Biochemist: The target is the DNA topology modulation protein FlaR, or possibly one domain of it: MKILVAGYSSSGKSTFSKRLSRHYGIDVLHIDTIFFGPNWVERDHEKVEDEITEFMKRDKWIIDGQYRKLATERYDECDQLFLFDFNRFKCLYGAIVRRIKYHNQNRDTIAEGCKERLNFGFIWWILFSGRTKESKALMKLYKEKYKDKTIVFKNRRQVNKYLRSIGYQGSLKYE

The starting minibinder is: MYERLARRFWRALKKAAGLDEIPKEVADVLSDAARDLKDYIKENGVPVSDKYIKELEAIEKAAAEQ

Folding the sequences together gives this model.
């Protein structure tokens, strides 16, 4: 079984990919963990592509990430594609909720910090990264081209319903 | 006044977040709510961080692009 998980930043796709990994016992590659080197400099794209290609030699895999220029073979090779097509404000609201939850658990930070816990770069990234006209057109193309093997998630309820349908035993709390 | 505008903004954001597809009307309400709250803070010297004002600007712009 070869699974590709793609979609917008802060949509919860990484949490979903980890849940699938635990459920099926299949290793997951999070492309973001290999895309950047020291000082947040993008690594050489050919080297990143080589690492992805090596990982794909496995009989079973889960790949989490959306690198359009690097991705063509992954979309063709996967047996199942999951697209997290959440609107930007759903992603932002989810990030705020997660940050509040983390804050409450630590109790070292005061309520004033709720206004300052989301840095501007992170909010800008959620709102605008990957949401150009070109990027949206590509998402539409992938939905159509790979329709027969694609499940599109528009909200958290759909993700949770899917996980229940496959018998996922773990917690469904939003992370 | 600040409290009323803040509640209006958060209600608008939550409403947009609750939809799968955002109608133009909902996006416009959110954009207006972000702008109005930002403008009130600036005009009345409300003591908030400069980052909050920039966050409201980003949300205003993103909602206007919907």

Where do they meet?

Structural biologist: On a largely helical target patch that includes Phe89, Leu92, Tyr93, Ile96, Ile123, Trp124 and Phe128, alongside polar Asn87, Arg88, Lys90, Lys154 and Asn155. Every structure and binding verdict here is computed, not measured.

Biochemist: Is predicted binding diminished in the A62F+Q66F design?

Structural biologist: Yes, sharply, with no reliable placement. In the binder's third helix, Ala62 nestles among target Arg88, Phe89, Leu127 and Phe128, while the terminal Gln66 hydrogen-bonds to Arg88. Phenylalanine may crowd the first spot and cannot supply that side-chain bond.

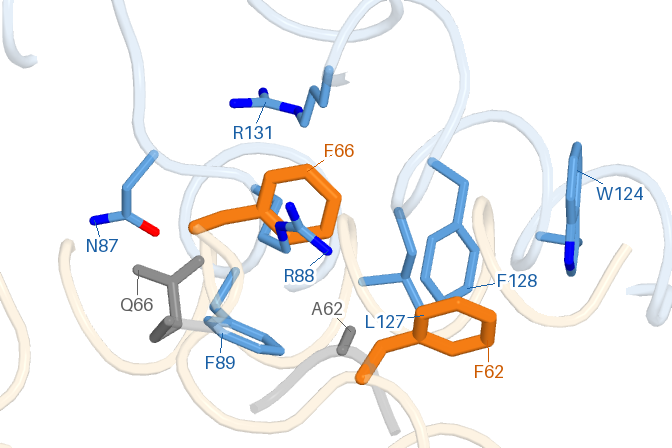
A62F+Q66F overlaid on the earlier pose near Arg88, Phe89 and Phe128, with old side chains gray, new ones orange and target residues blue. Each close-up shows one of several predicted models, with close polar atoms joined by dashes; the text counts only contacts that most of the models share.

Biochemist: Does L30Y+E65L bind more tightly than the incumbent, our best design so far?

Structural biologist: No; predicted binding is far weaker, and the pose uncertain. Leu30, in the second helix, touches target Phe89, where tyrosine may be too bulky. Leucine also forfeits Glu65's salt bridge to target Arg88.

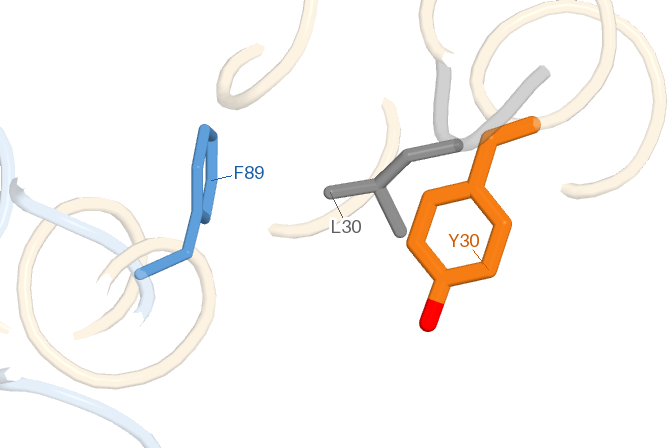
L30Y overlaid on the earlier pose beside target Phe89.

Biochemist: Does K14R+L19Q tend to improve or spoil binding?

Structural biologist: It improves predicted binding and becomes the incumbent. Arg14, in the first helix, lies against target Tyr93 as lysine did, and loop residue 19 keeps its backbone hydrogen bonds to target Asn87 and Lys90. Binder Asp20 loses some contact with Asn155. The contacts don't explain the gain.

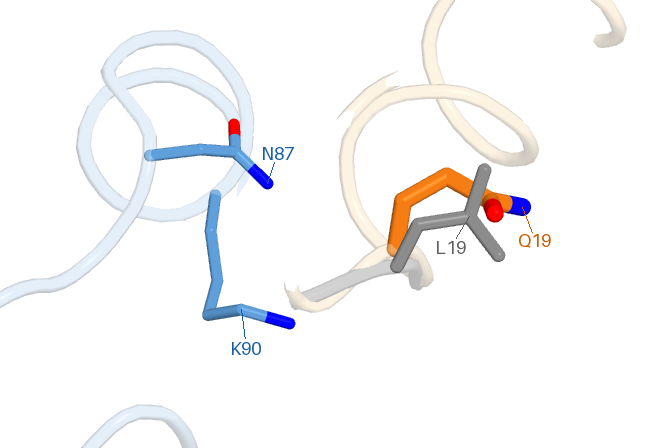
L19Q beside target Asn87 and Lys90.

Biochemist: Is A16R+D20L a stronger binder?

Structural biologist: No, it's predicted to be much weaker, without a credible pose. Ala16 sits against target Phe89 and bonds through its backbone to Asn87, perhaps leaving arginine no room. Leucine cannot reproduce Asp20's side-chain polarity, which suits the hydrogen bond to target Asn155.

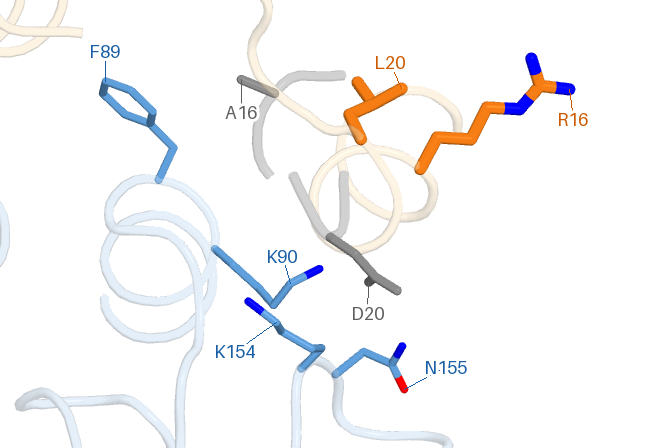
A16R+D20L overlaid on the earlier pose near target Phe89, Lys154 and Asn155.

Biochemist: Is binding diminished with R14T+G18K?

Structural biologist: Yes, the prediction is weaker. Thr14 still meets target Tyr93, and Lys18 only grazes Lys90, as glycine did. But binder Leu13 loses Tyr93, suggesting a looser fit along the first helix.

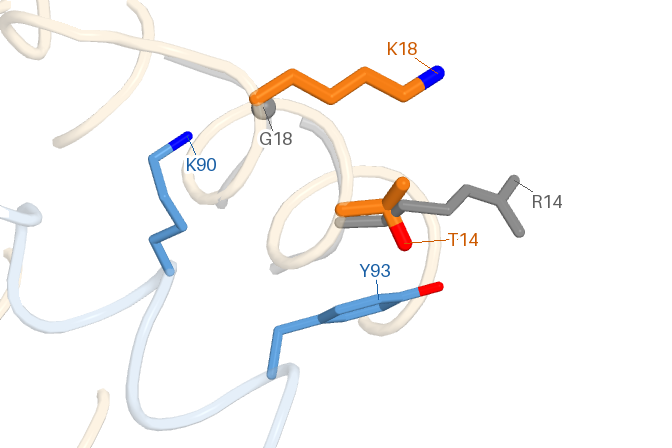
R14T+G18K beside target Lys90 and Tyr93.

Biochemist: Does A16L+E65L bind more tightly than the incumbent?

Structural biologist: No; it's modelled as far weaker, with no dependable pose. Again Ala16 grows beside target Phe89, and again the Arg88 salt bridge is sacrificed. Either could be responsible.

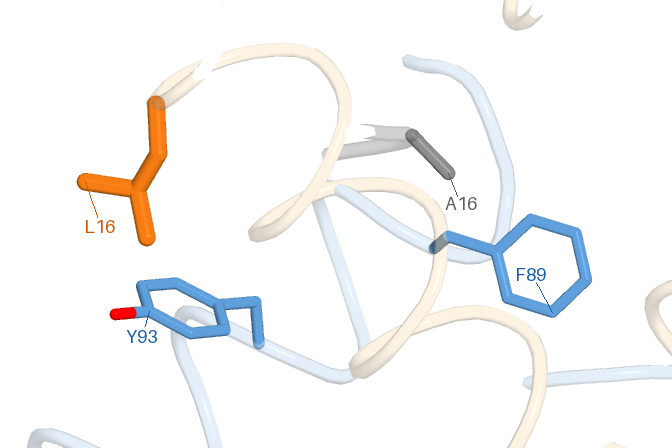
A16L overlaid on the earlier pose near target Phe89 and Tyr93.

Biochemist: Does A17V+Q19W improve or spoil binding?

Structural biologist: It badly spoils predicted binding, leaving the placement unresolved. Ala17 rests against target Tyr93, and the backbones of Ala17 and Gln19 both bond to Lys90. Branched valine or bulky tryptophan might disrupt that close approach.

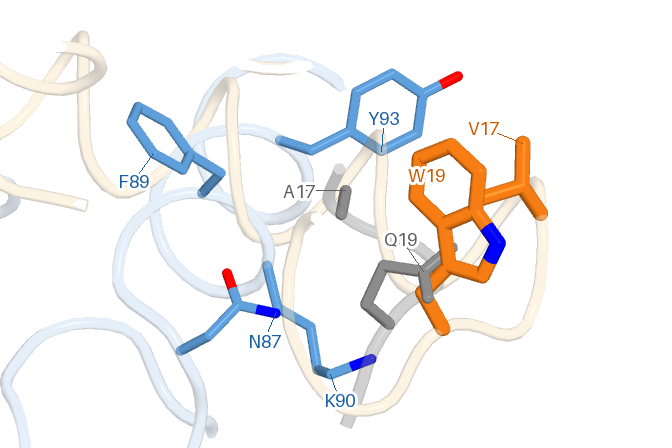
A17V+Q19W overlaid on the earlier pose near target Asn87, Lys90 and Tyr93.

Biochemist: Is E55D+A62T a stronger binder?

Structural biologist: No, much weaker in the prediction, and not convincingly docked. Aspartate shortens the side chain that reaches target Ile123, while threonine puts a polar branch into Ala62's mostly hydrophobic niche. Both designs enlarging Ala62 fare badly, though neither changes it alone.

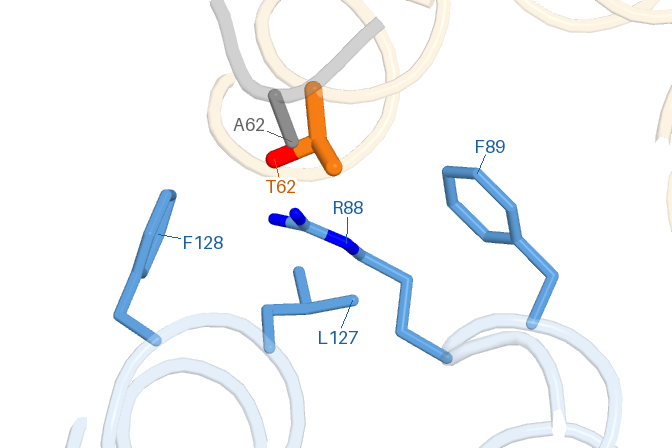
A62T among target Arg88, Phe89, Leu127 and Phe128.

Biochemist: Is binding diminished with L13F+E21D?

Structural biologist: No; predicted binding is enhanced, and this becomes the incumbent. Leu13 touched target Phe89 and Tyr93; the phenylalanine ring also reaches Leu92 and Ile96. In the loop, Asp21 retains the salt bridge to target Lys154 without Glu21's proximity to negatively charged Asp85. Binder Ala58 and Lys61 also gain contact with Trp124. Fuller packing and less repulsion could both contribute.

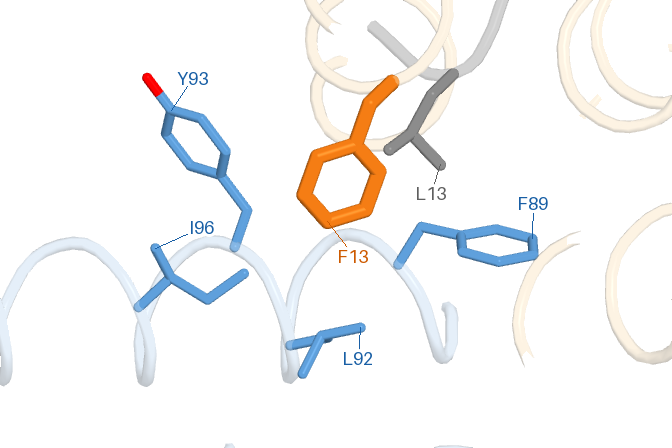
L13F among target Phe89, Leu92, Tyr93 and Ile96.

Biochemist: Does A34T+K61L bind more tightly than the incumbent?

Structural biologist: No, computed binding is essentially unchanged, so the incumbent stays. Position 34 has no consistent target contact either way. Lys61 lay against target Trp124 and Phe128; leucine keeps only Phe128. Binder Glu65 gains Phe128 while Ala63 loses Phe89, so the changes may cancel.

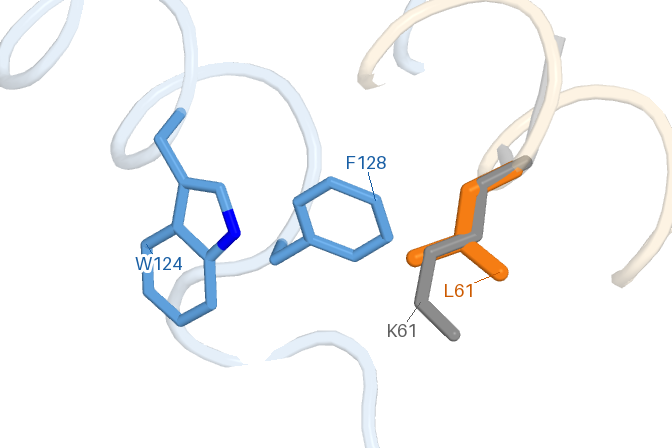
K61L beside target Trp124 and Phe128.

Biochemist: Does F13W+D21E improve or spoil binding?

Structural biologist: It severely spoils predicted binding, and no trustworthy pose emerges. Earlier designs dock with Glu21, so I suspect tryptophan overfills the space Phe13 occupies, though glutamate may also restore repulsion from target Asp85.

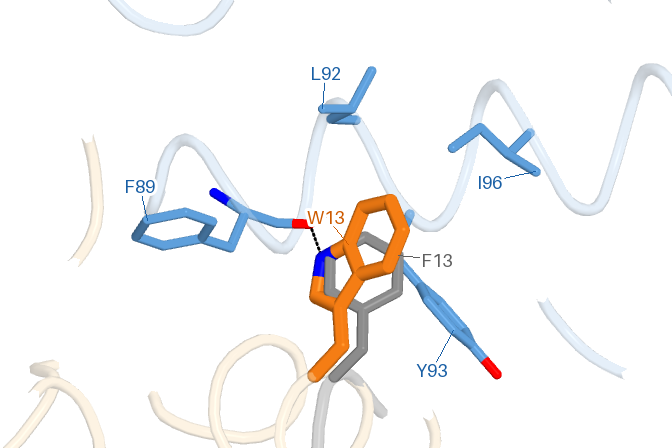
F13W among target Phe89, Leu92, Tyr93 and Ile96.

Biochemist: Is Q19F+L30Y a stronger binder?

Structural biologist: No, it's expected to be far weaker, with its position undetermined. An aromatic at 19 might disturb the backbone bonds to target Asn87 and Lys90, or Tyr30 might crowd Phe89. Both ideas fit earlier designs, but neither is isolated.

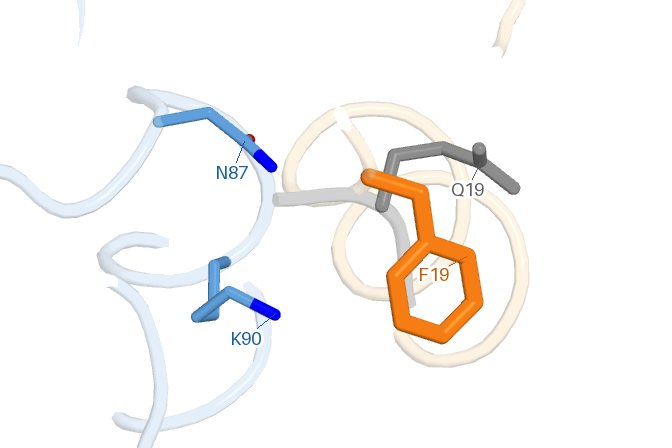
Q19F overlaid on the earlier pose beside target Asn87 and Lys90.

Biochemist: Is binding diminished with D20K+K61N?

Structural biologist: Yes, greatly, according to a prediction that settles on no firm pose. Replacing Asp20 puts positive charge near target Lys154 and jeopardizes the Asn155 hydrogen bond. Asparagine at 61 offers little hydrocarbon for Trp124 and Phe128.

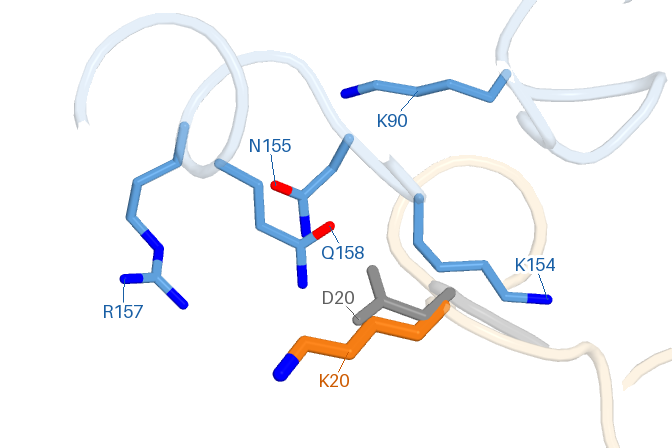
D20K near target Lys90, Lys154, Asn155 and Arg157.

Biochemist: Does F13I+K61E bind more tightly than the incumbent?

Structural biologist: No; modelled binding is weaker. Ile13 merely brushes target Phe89 and Tyr93, abandoning Leu92 and Ile96. Glu61 keeps Phe128 but loses Trp124, and binder Gln66 loses its bond to Arg88. Thinner packing is a plausible cause.

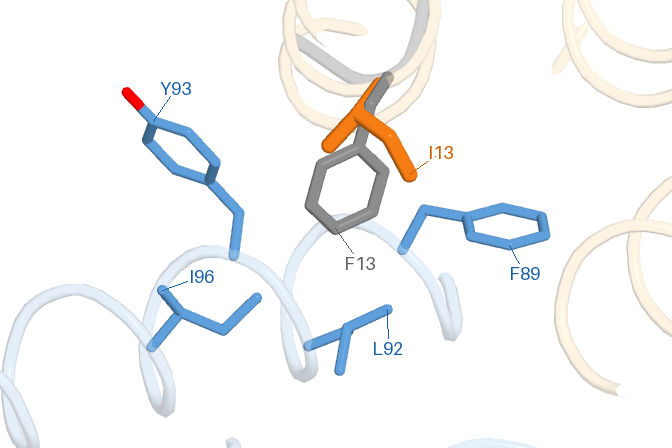
F13I near target Phe89, Leu92, Tyr93 and Ile96.

Biochemist: Does E55M+K61L improve or spoil binding?

Structural biologist: It improves predicted binding and takes over as incumbent. Met55 meets target Ile123 as glutamate did, and Leu61 this time holds both Trp124 and Phe128. Uncharged side chains probably suit these hydrophobic partners. The earlier neutral result with K61L points toward methionine, but that design also carried A34T.

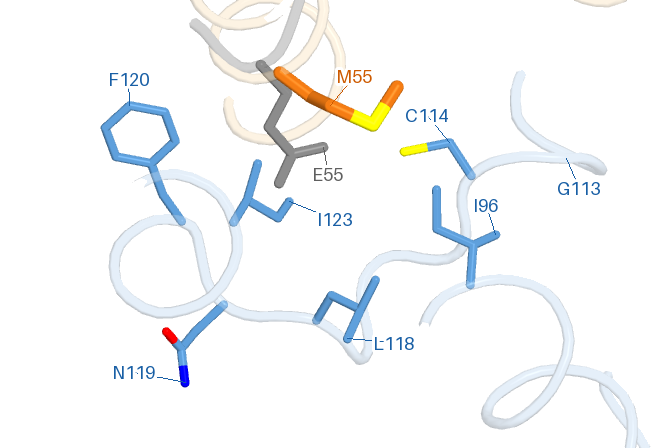
E55M near target Leu118, Phe120 and Ile123.

Biochemist: Which design is best overall?

Structural biologist: That one, carrying L13F, K14R, L19Q, E21D, E55M and K61L. It has a confidently modelled interface and is predicted to bind far better than the start: MYERLARRFWRAFRKAAGQDDIPKEVADVLSDAARDLKDYIKENGVPVSDKYIKMLEAIELAAAEQ

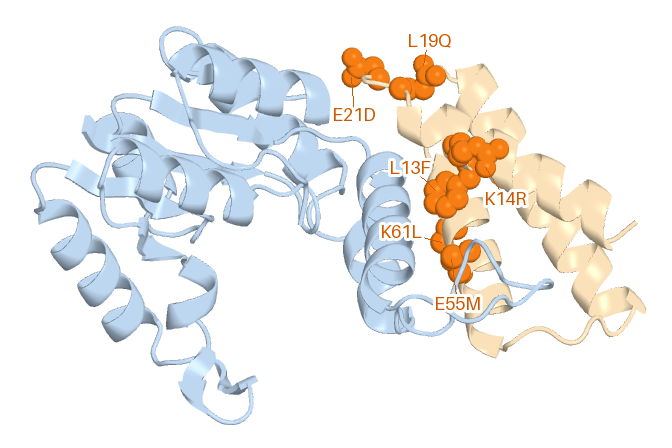
The final complex, with target pale blue, binder pale orange and mutated side chains as orange spheres.

Biochemist: So what does this target want from a binder?

Structural biologist: The predictions favor a closely fitted hydrophobic core: binder Phe13 against target Phe89, Leu92, Tyr93 and Ile96, Met55 against Ile123, and Leu61 against Trp124 and Phe128. They favor keeping Trp10 by Ile96, Leu30 by Phe89, long Arg14 by Tyr93, and small alanines at 16, 17 and 62. At the polar rim, they favor backbone bonds from binder residues 16, 17 and 19 to target Asn87 and Lys90, with acidic Asp20, Asp21 and Glu65 facing Asn155, Lys154 and Arg88.

With the caveat that every mutation was paired, they argue against enlarging those alanines, aromatics at 19 or 30, tryptophan or isoleucine at 13, and removing the acids at 20 and 65.